Scientist: The target is a zinc-ribbon domain containing protein from Streptomyces.

Target sequence: MPLFKRDWSRTPLGPMSGSPDCDDCGGDYENYAAKDEVWYGLARARSNTVLCIPCLEKRIGRRLTAADLKPEATANDPHSTQFRHTDVFRDRARGWQYKPY

Starting nanobody: EVQLVESGGGLVQPGRSLTLSCAASGSDLDGYVYGWYRQAPGKQRELVAAIVKGYTNYADSVKGRFTISRDNAKNSIYLQMNSLRPEDTALYYCARTDDGNPPVYYWGQGTQVTVSS

Modelled complex:
Amino acid sequence: MPLFKRDWSRTPLGPMSGSPDCDDCGGDYENYAAKDEVWYGLARARSNTVLCIPCLEKRIGRRLTAADLKPEATANDPHSTQFRHTDVFRDRARGWQYKPY
Amino acid sequence: EVQLVESGGGLVQPGRSLTLSCAASGSDLDGYVYGWYRQAPGKQRELVAAIVKGYTNYADSVKGRFTISRDNAKNSIYLQMNSLRPEDTALYYCARTDDGNPPVYYWGQGTQVTVSS
Repeated sequence: MPLFKRDWSRTPLGPMSGSPDCDDCGGDYENYAAKDEVWYGLARARSNTVLCIPCLEKRIGRRLTAADLKPEATANDPHSTQFRHTDVFRDRARGWQYKPY
Repeated sequence: EVQLVESGGGLVQPGRSLTLSCAASGSDLDGYVYGWYRQAPGKQRELVAAIVKGYTNYADSVKGRFTISRDNAKNSIYLQMNSLRPEDTALYYCARTDDGNPPVYYWGQGTQVTVSS
């Protein structure tokens, strides 16, 4: 009987092929945190899904905006020195404000 | 703020050993997935080893040679690298991954490992 093993192919660390890749296009990752209704409802993603911004926008059928992003997650700060962001994300996140609760 | 600082890289001969260290600050280690990635010039960054809640995962190319571990008291993650080969030459990064939509990655600056005769 094989030992029970956690399915690491679905973790944030991804499979052993390189950096975390977008599940839809295989492109590079970028940190952000979409609101639950956008992520699970509109994008129909799972908790372990990785999507680049263009692929997220394809799923939701529209341009992402700051209102789609969790205000409590500092990963969304377009001016972050901690997280490197693409120009696309910085454009989409304009006006995002940190609001912890 | 979460910060990860790698150390322990260097130039070593094939067959030798190195231990990489990753000092985490801004949070304890509990409940988070930590791992080591590596990137050789011209190649994509690849996962080497990961650890969470007593579970570990390794790249096939390093199984039996590398061991990931953590020390909660020192807030540090380690990679013991034995039987090093020239193909292990890369910039090694410590990483942490948080749950989110999608998961959020924190990266260190990297420490260079060069295996050469």

All structures and effects on binding here are computed predictions, not measurements.

How would you characterise N57G, N101H and V104F together in the binder?

Colleague: Very unfavourable: predicted binding suffers badly. Originally, N57 rests on target W8, N101 hydrogen-bonds to target A34, D36 and Y40, and V104 fits against target N31, A75 and F83. The mutant cannot be placed reliably, so I can't tell which contacts fail.

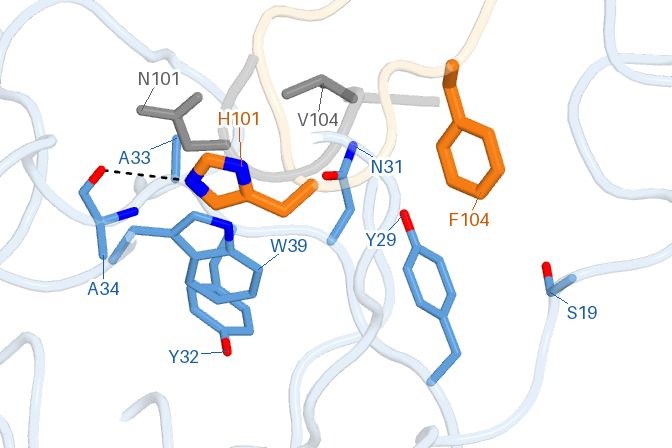
N101H and V104F near target N31, A34 and W39, with old side chains gray, new ones orange and target residues blue. In every panel, a dashed line is a polar contact in that particular model; the text counts only contacts that most of the models share.

Scientist: What is the net effect of A50Y, N101M and Y105F?

Colleague: A large predicted loss, with no dependable pose. A50 only grazes target L13. Methionine lacks N101's hydrogen-bonding amide, and phenylalanine lacks the hydroxyl Y105 presumably offers the target's P12 backbone. Any of these swaps could be responsible.

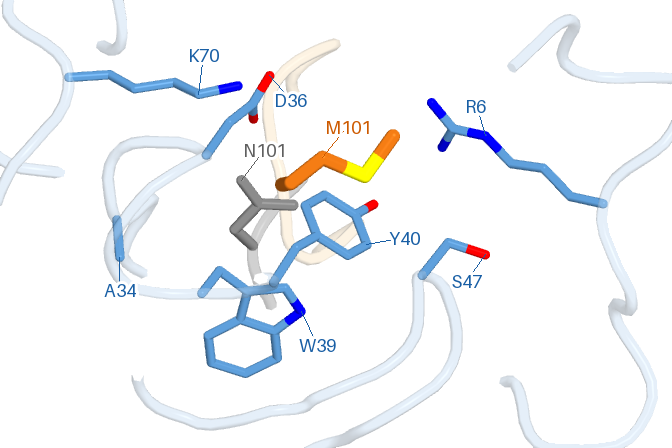
N101M near target A34, D36, W39 and Y40.

Scientist: Could G100W boost affinity?

Colleague: Yes, a boost is predicted, and this becomes the baseline. In CDR3, glycine hardly reaches target S47, whereas tryptophan lies against target A33, K70, E72 and A73, plausibly burying alanine methyls and the charged residues' hydrocarbon stems. The binder also shifts, bringing framework Q44 and R45 against target D21 and P20.

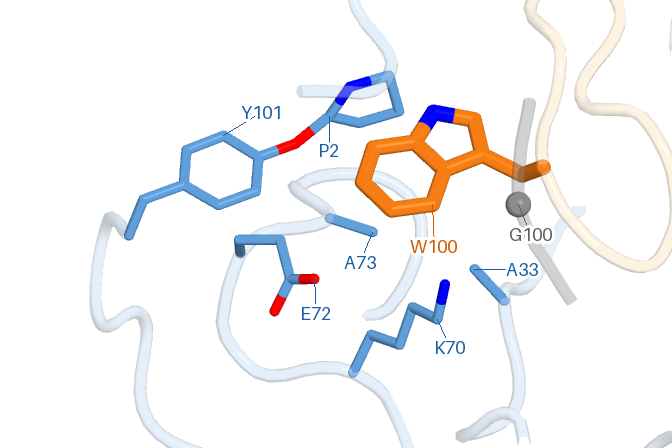
G100W near target A33, K70, E72 and A73.

Scientist: Would D99P with Y105A disrupt binding?

Colleague: Yes, severely in the prediction, leaving no trustworthy pose. D99 merely brushes target K5, but Y105's ring covers target P20 and Y29. Losing that ring may hurt, as may constraining CDR3 with proline.

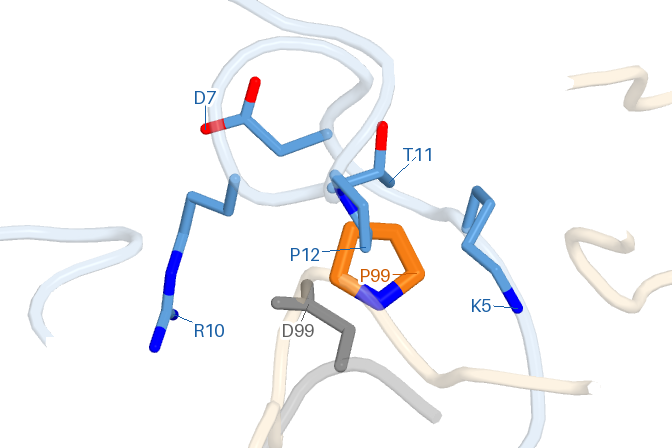
D99P overlaid on the baseline pose, near target K5, D7 and R10.

Scientist: How do W100N, P102V and Y106Q affect binding?

Colleague: Very unfavourably, by prediction. They replace the tryptophan on target A33 and A73, the proline against target Y29, Y32 and W39, and the tyrosine on target Q82 and F83. No reliable complex emerges, and their effects can't be separated.

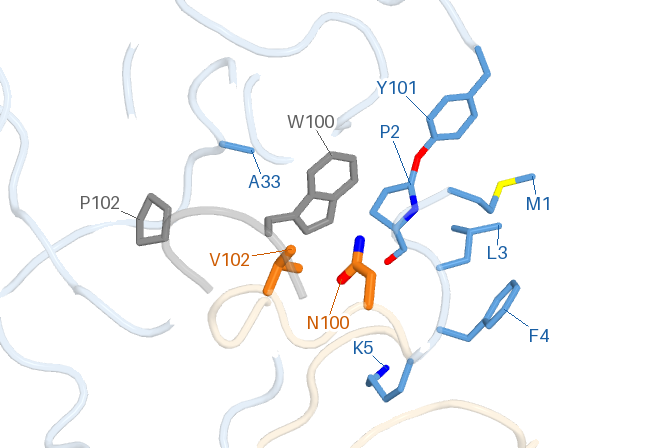
W100N and P102V overlaid on the baseline pose, near target F4 and A33.

Scientist: What is the net result of T97R, W100Y and N101P?

Colleague: No net effect is predicted, so the baseline stays. Arginine newly reaches target M16, and tyrosine keeps tryptophan's partners except target E72. Proline retains the backbone hydrogen bond to target A34 and contact with target W39 and Y40, suggesting N101's amide is dispensable here.

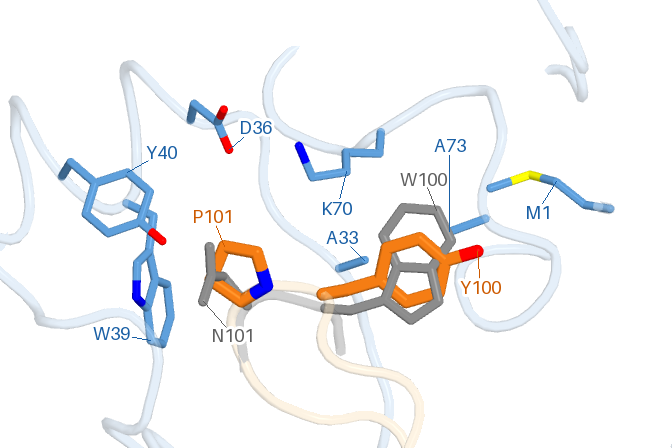
N101P and W100Y near target A33, W39, Y40 and K70.

Scientist: Could N101G alone strengthen binding?

Colleague: No, predicted binding falls steeply, and the pose becomes uncertain. Glycine removes the side chain that meets target W39 and hydrogen-bonds to target Y40. It may also loosen the loop in this background.

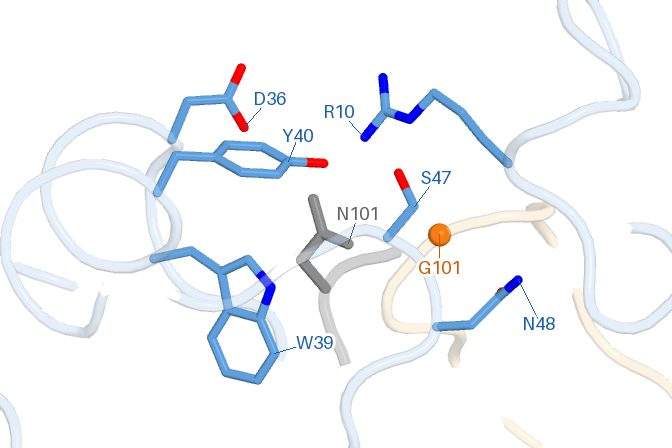
N101G overlaid on the baseline pose, near target D36, W39 and Y40.

Scientist: Would W100Y with Y105V disturb binding?

Colleague: No, modelled binding looks undisturbed, and the baseline stands. Valine gives up target P20 and Y29 but keeps the backbone hydrogen bond to target N31. The pose shifts, and new contacts may compensate: binder Y100's backbone bonds to target R6, while binder P103 and W107 meet target P12 and L13.

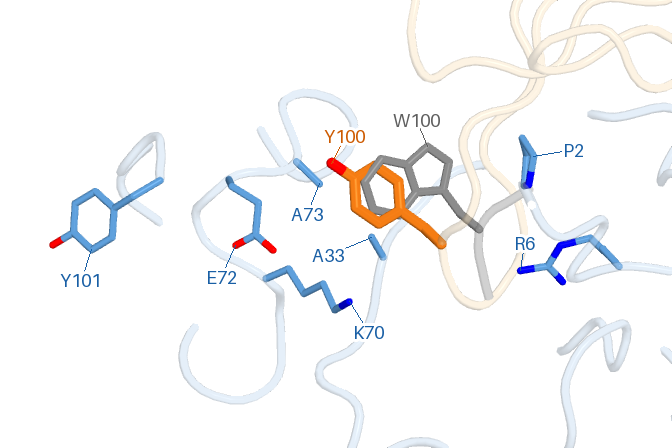
W100Y near target R6, A33, K70 and A73.

Scientist: How would you describe the effect of P102F?

Colleague: Strongly unfavourable for predicted binding, with no credible placement. Proline nestles against target Y29, Y32 and W39. Phenylalanine may be too bulky for that aromatic cluster, or the loop may need proline's rigidity.

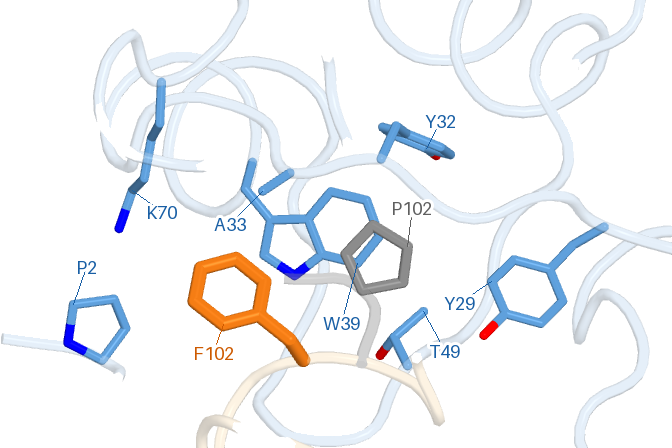
P102F overlaid on the baseline pose, near target Y29, Y32 and W39.

Scientist: On balance, what does W100M do?

Colleague: Predicted binding is about level, so tryptophan stays. Methionine holds target A33 and A73 but loses target K70 and E72, while binder N101 gains hydrogen bonds to target A34 and D36. A sizeable nonpolar side chain apparently serves without a ring.

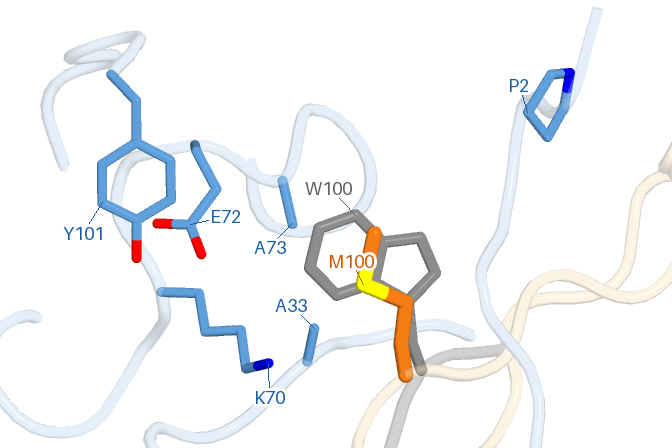
W100M near target A33, K70, E72 and A73.

Scientist: Could Y32V, I51L and Y105Q raise affinity?

Colleague: No, expected affinity drops sharply. In the baseline, binder Y32 in CDR1 meets target L3, I51 in CDR2 skims target L13, and Y105 covers target P20 and Y29. Polar glutamine may suit that last patch poorly, but the mutant has no reliable pose to check.

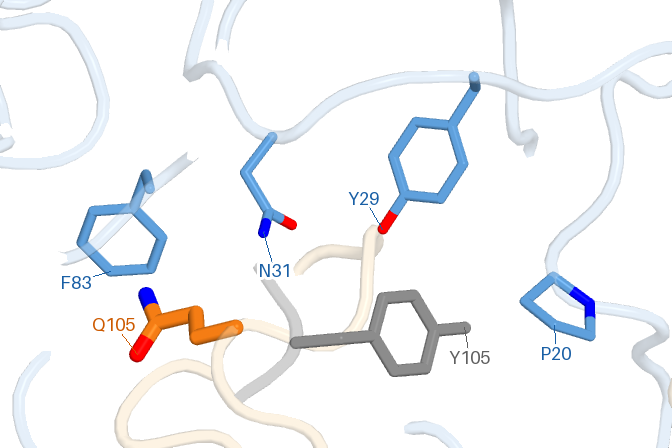
Y105Q overlaid on the baseline pose, near target P20, Y29 and N31.

Scientist: Would Y55E with W100Y disrupt binding?

Colleague: No, the pair enhances predicted binding and becomes the baseline. In CDR2, glutamate largely relinquishes tyrosine's contact with target W8, which binder N57 takes up as the pose shifts. Y100 holds target A33, K70 and A73. These contacts don't clearly explain the gain, and neither swap is isolated.

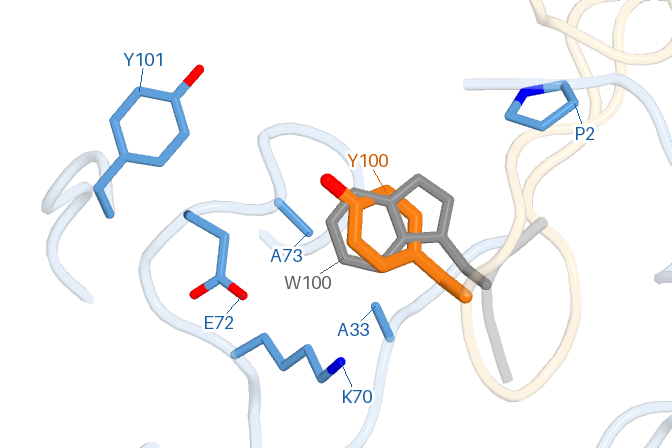
W100Y near target A33, K70, E72 and A73.

Scientist: How would you characterise Y105A alone?

Colleague: Very unfavourable: computed binding suffers greatly, with no settled pose. Alanine removes the ring lying on target P20 and Y29. Since valine is tolerated alongside W100Y, some nonpolar bulk may matter more than the ring itself.

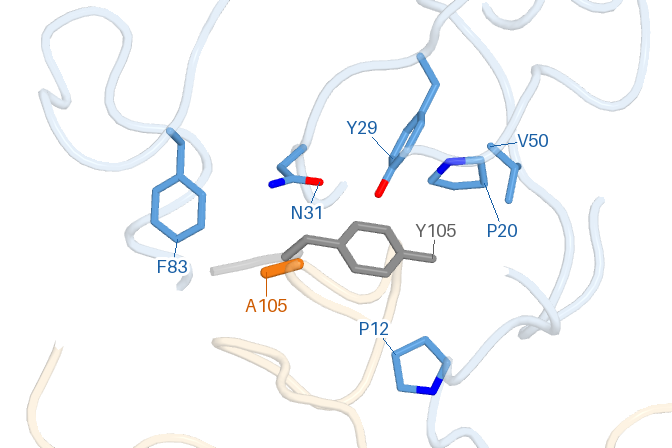
Y105A near target P20, Y29 and N31.

Scientist: What is the net effect of G31D, Y100W and N101G?

Colleague: A predicted net gain, making this the baseline. Tryptophan regains target E72 and adds a backbone hydrogen bond to target K70. D31 only brushes target R6, and G101 loses asparagine's hydrogen bonds, but binder D99 now bonds to target S47 and P102 meets target A33.

Glycine may let the loop resettle, though only in some backgrounds: this mutant differs from the poorly ranked N101G mutant just by G31D and Y55E. The contacts don't explain that dependence.

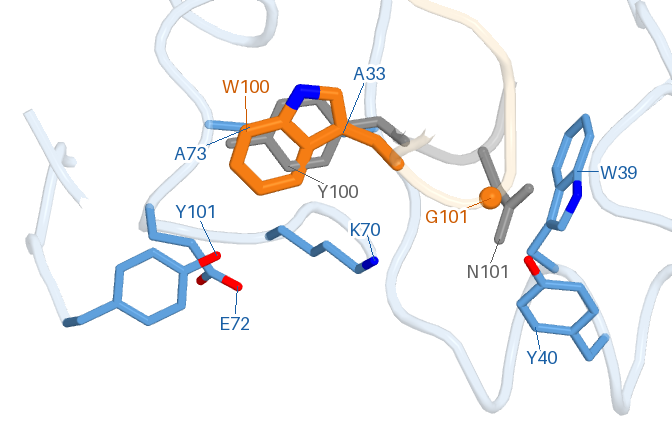
Y100W and N101G near target A33, W39, Y40 and K70.

Scientist: Could Y34K with W100S boost binding?

Colleague: No, a large reduction is predicted, without a convincing pose. Serine is probably too small to span tryptophan's patch on target A33, K70, E72 and A73. Binder Y34 has no consistent target contact, but lysine there might unsettle the nanobody itself.

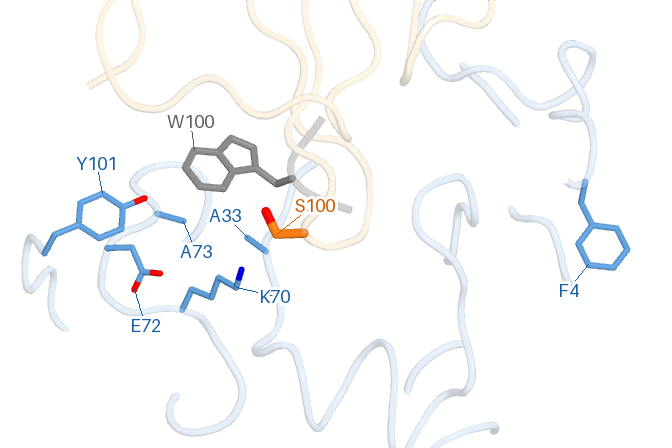
W100S near target A33, K70, E72 and A73.

Scientist: Would V33D, E55W and D99Y disrupt binding?

Colleague: Yes, modelled binding is badly disrupted, and placement is uncertain. V33D puts charge where valine meets target W8, and D99Y replaces a residue that touches target F4 and hydrogen-bonds to target S47. E55 has no stable contact to lose, though no swap can be singled out.

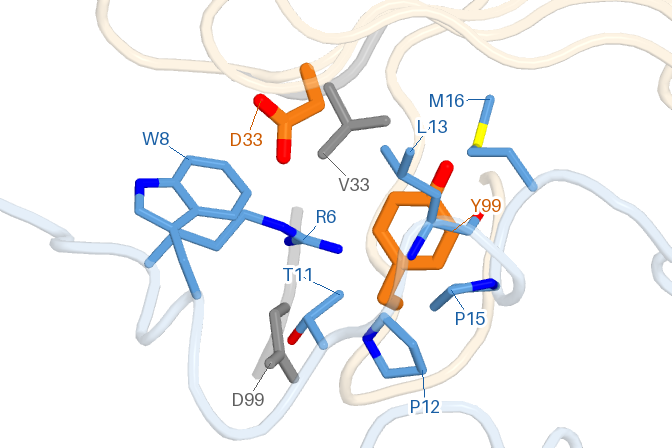
D99Y and V33D overlaid on the baseline pose, near target R6, W8 and L13.

Scientist: What effect do K53G, D99P and Y105A have?

Colleague: A very unfavourable one on predicted binding, with no dependable complex. They remove K53's side chain from target W8, D99's from target F4 and S47, and Y105's from target P20 and Y29. Y105A is damaging alone in the previous baseline, so it may suffice.

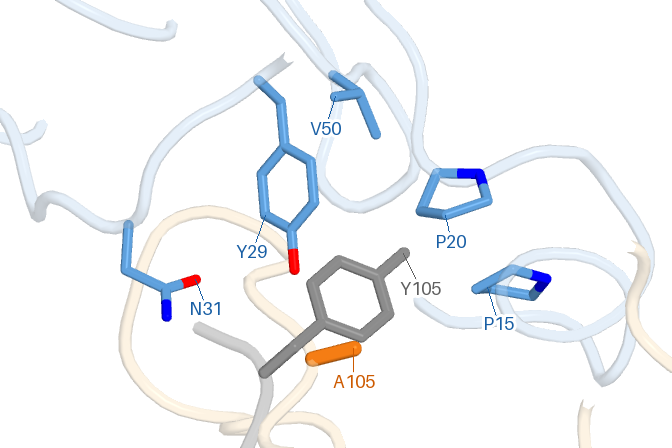
Y105A overlaid on the baseline pose, near target P20, Y29 and N31.

Scientist: Which design ranks highest overall?

Colleague: The one carrying G31D, Y55E, G100W and N101G. Its predicted binding is far better than the start's, and its interface is modelled with confidence.

Final sequence: EVQLVESGGGLVQPGRSLTLSCAASGSDLDDYVYGWYRQAPGKQRELVAAIVKGETNYADSVKGRFTISRDNAKNSIYLQMNSLRPEDTALYYCARTDDWGPPVYYWGQGTQVTVSS

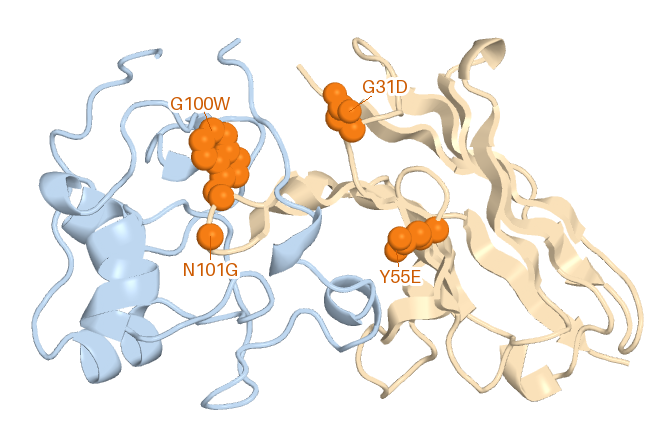
The whole final complex, with the target pale blue, the binder pale orange and side chains that differ from the start as orange spheres.

Scientist: What does this target want from a binder?

Colleague: The predictions favour an interface carried mainly by CDR3. Binder position 100 prefers a large, mostly nonpolar side chain against target A33 and A73: tryptophan improves on glycine, methionine does about as well, and tyrosine works in combinations. Proline suits binder position 102, beside target Y32 and W39. Binder position 105 favours tyrosine over target P20 and Y29, though valine is tolerated in one combination, keeping the backbone bond to target N31.

Around these, binder V104 and Y106 meet target F83, D99 bonds to target S47, and V33, V52 and K53 flank target W8, though their individual contributions are untested.

The predictions argue against alanine at binder position 105 and phenylalanine at 102, and less certainly against small polar residues at 100. Glycine at 101 is best avoided unless G31D and Y55E accompany it, the only setting in which it is favoured.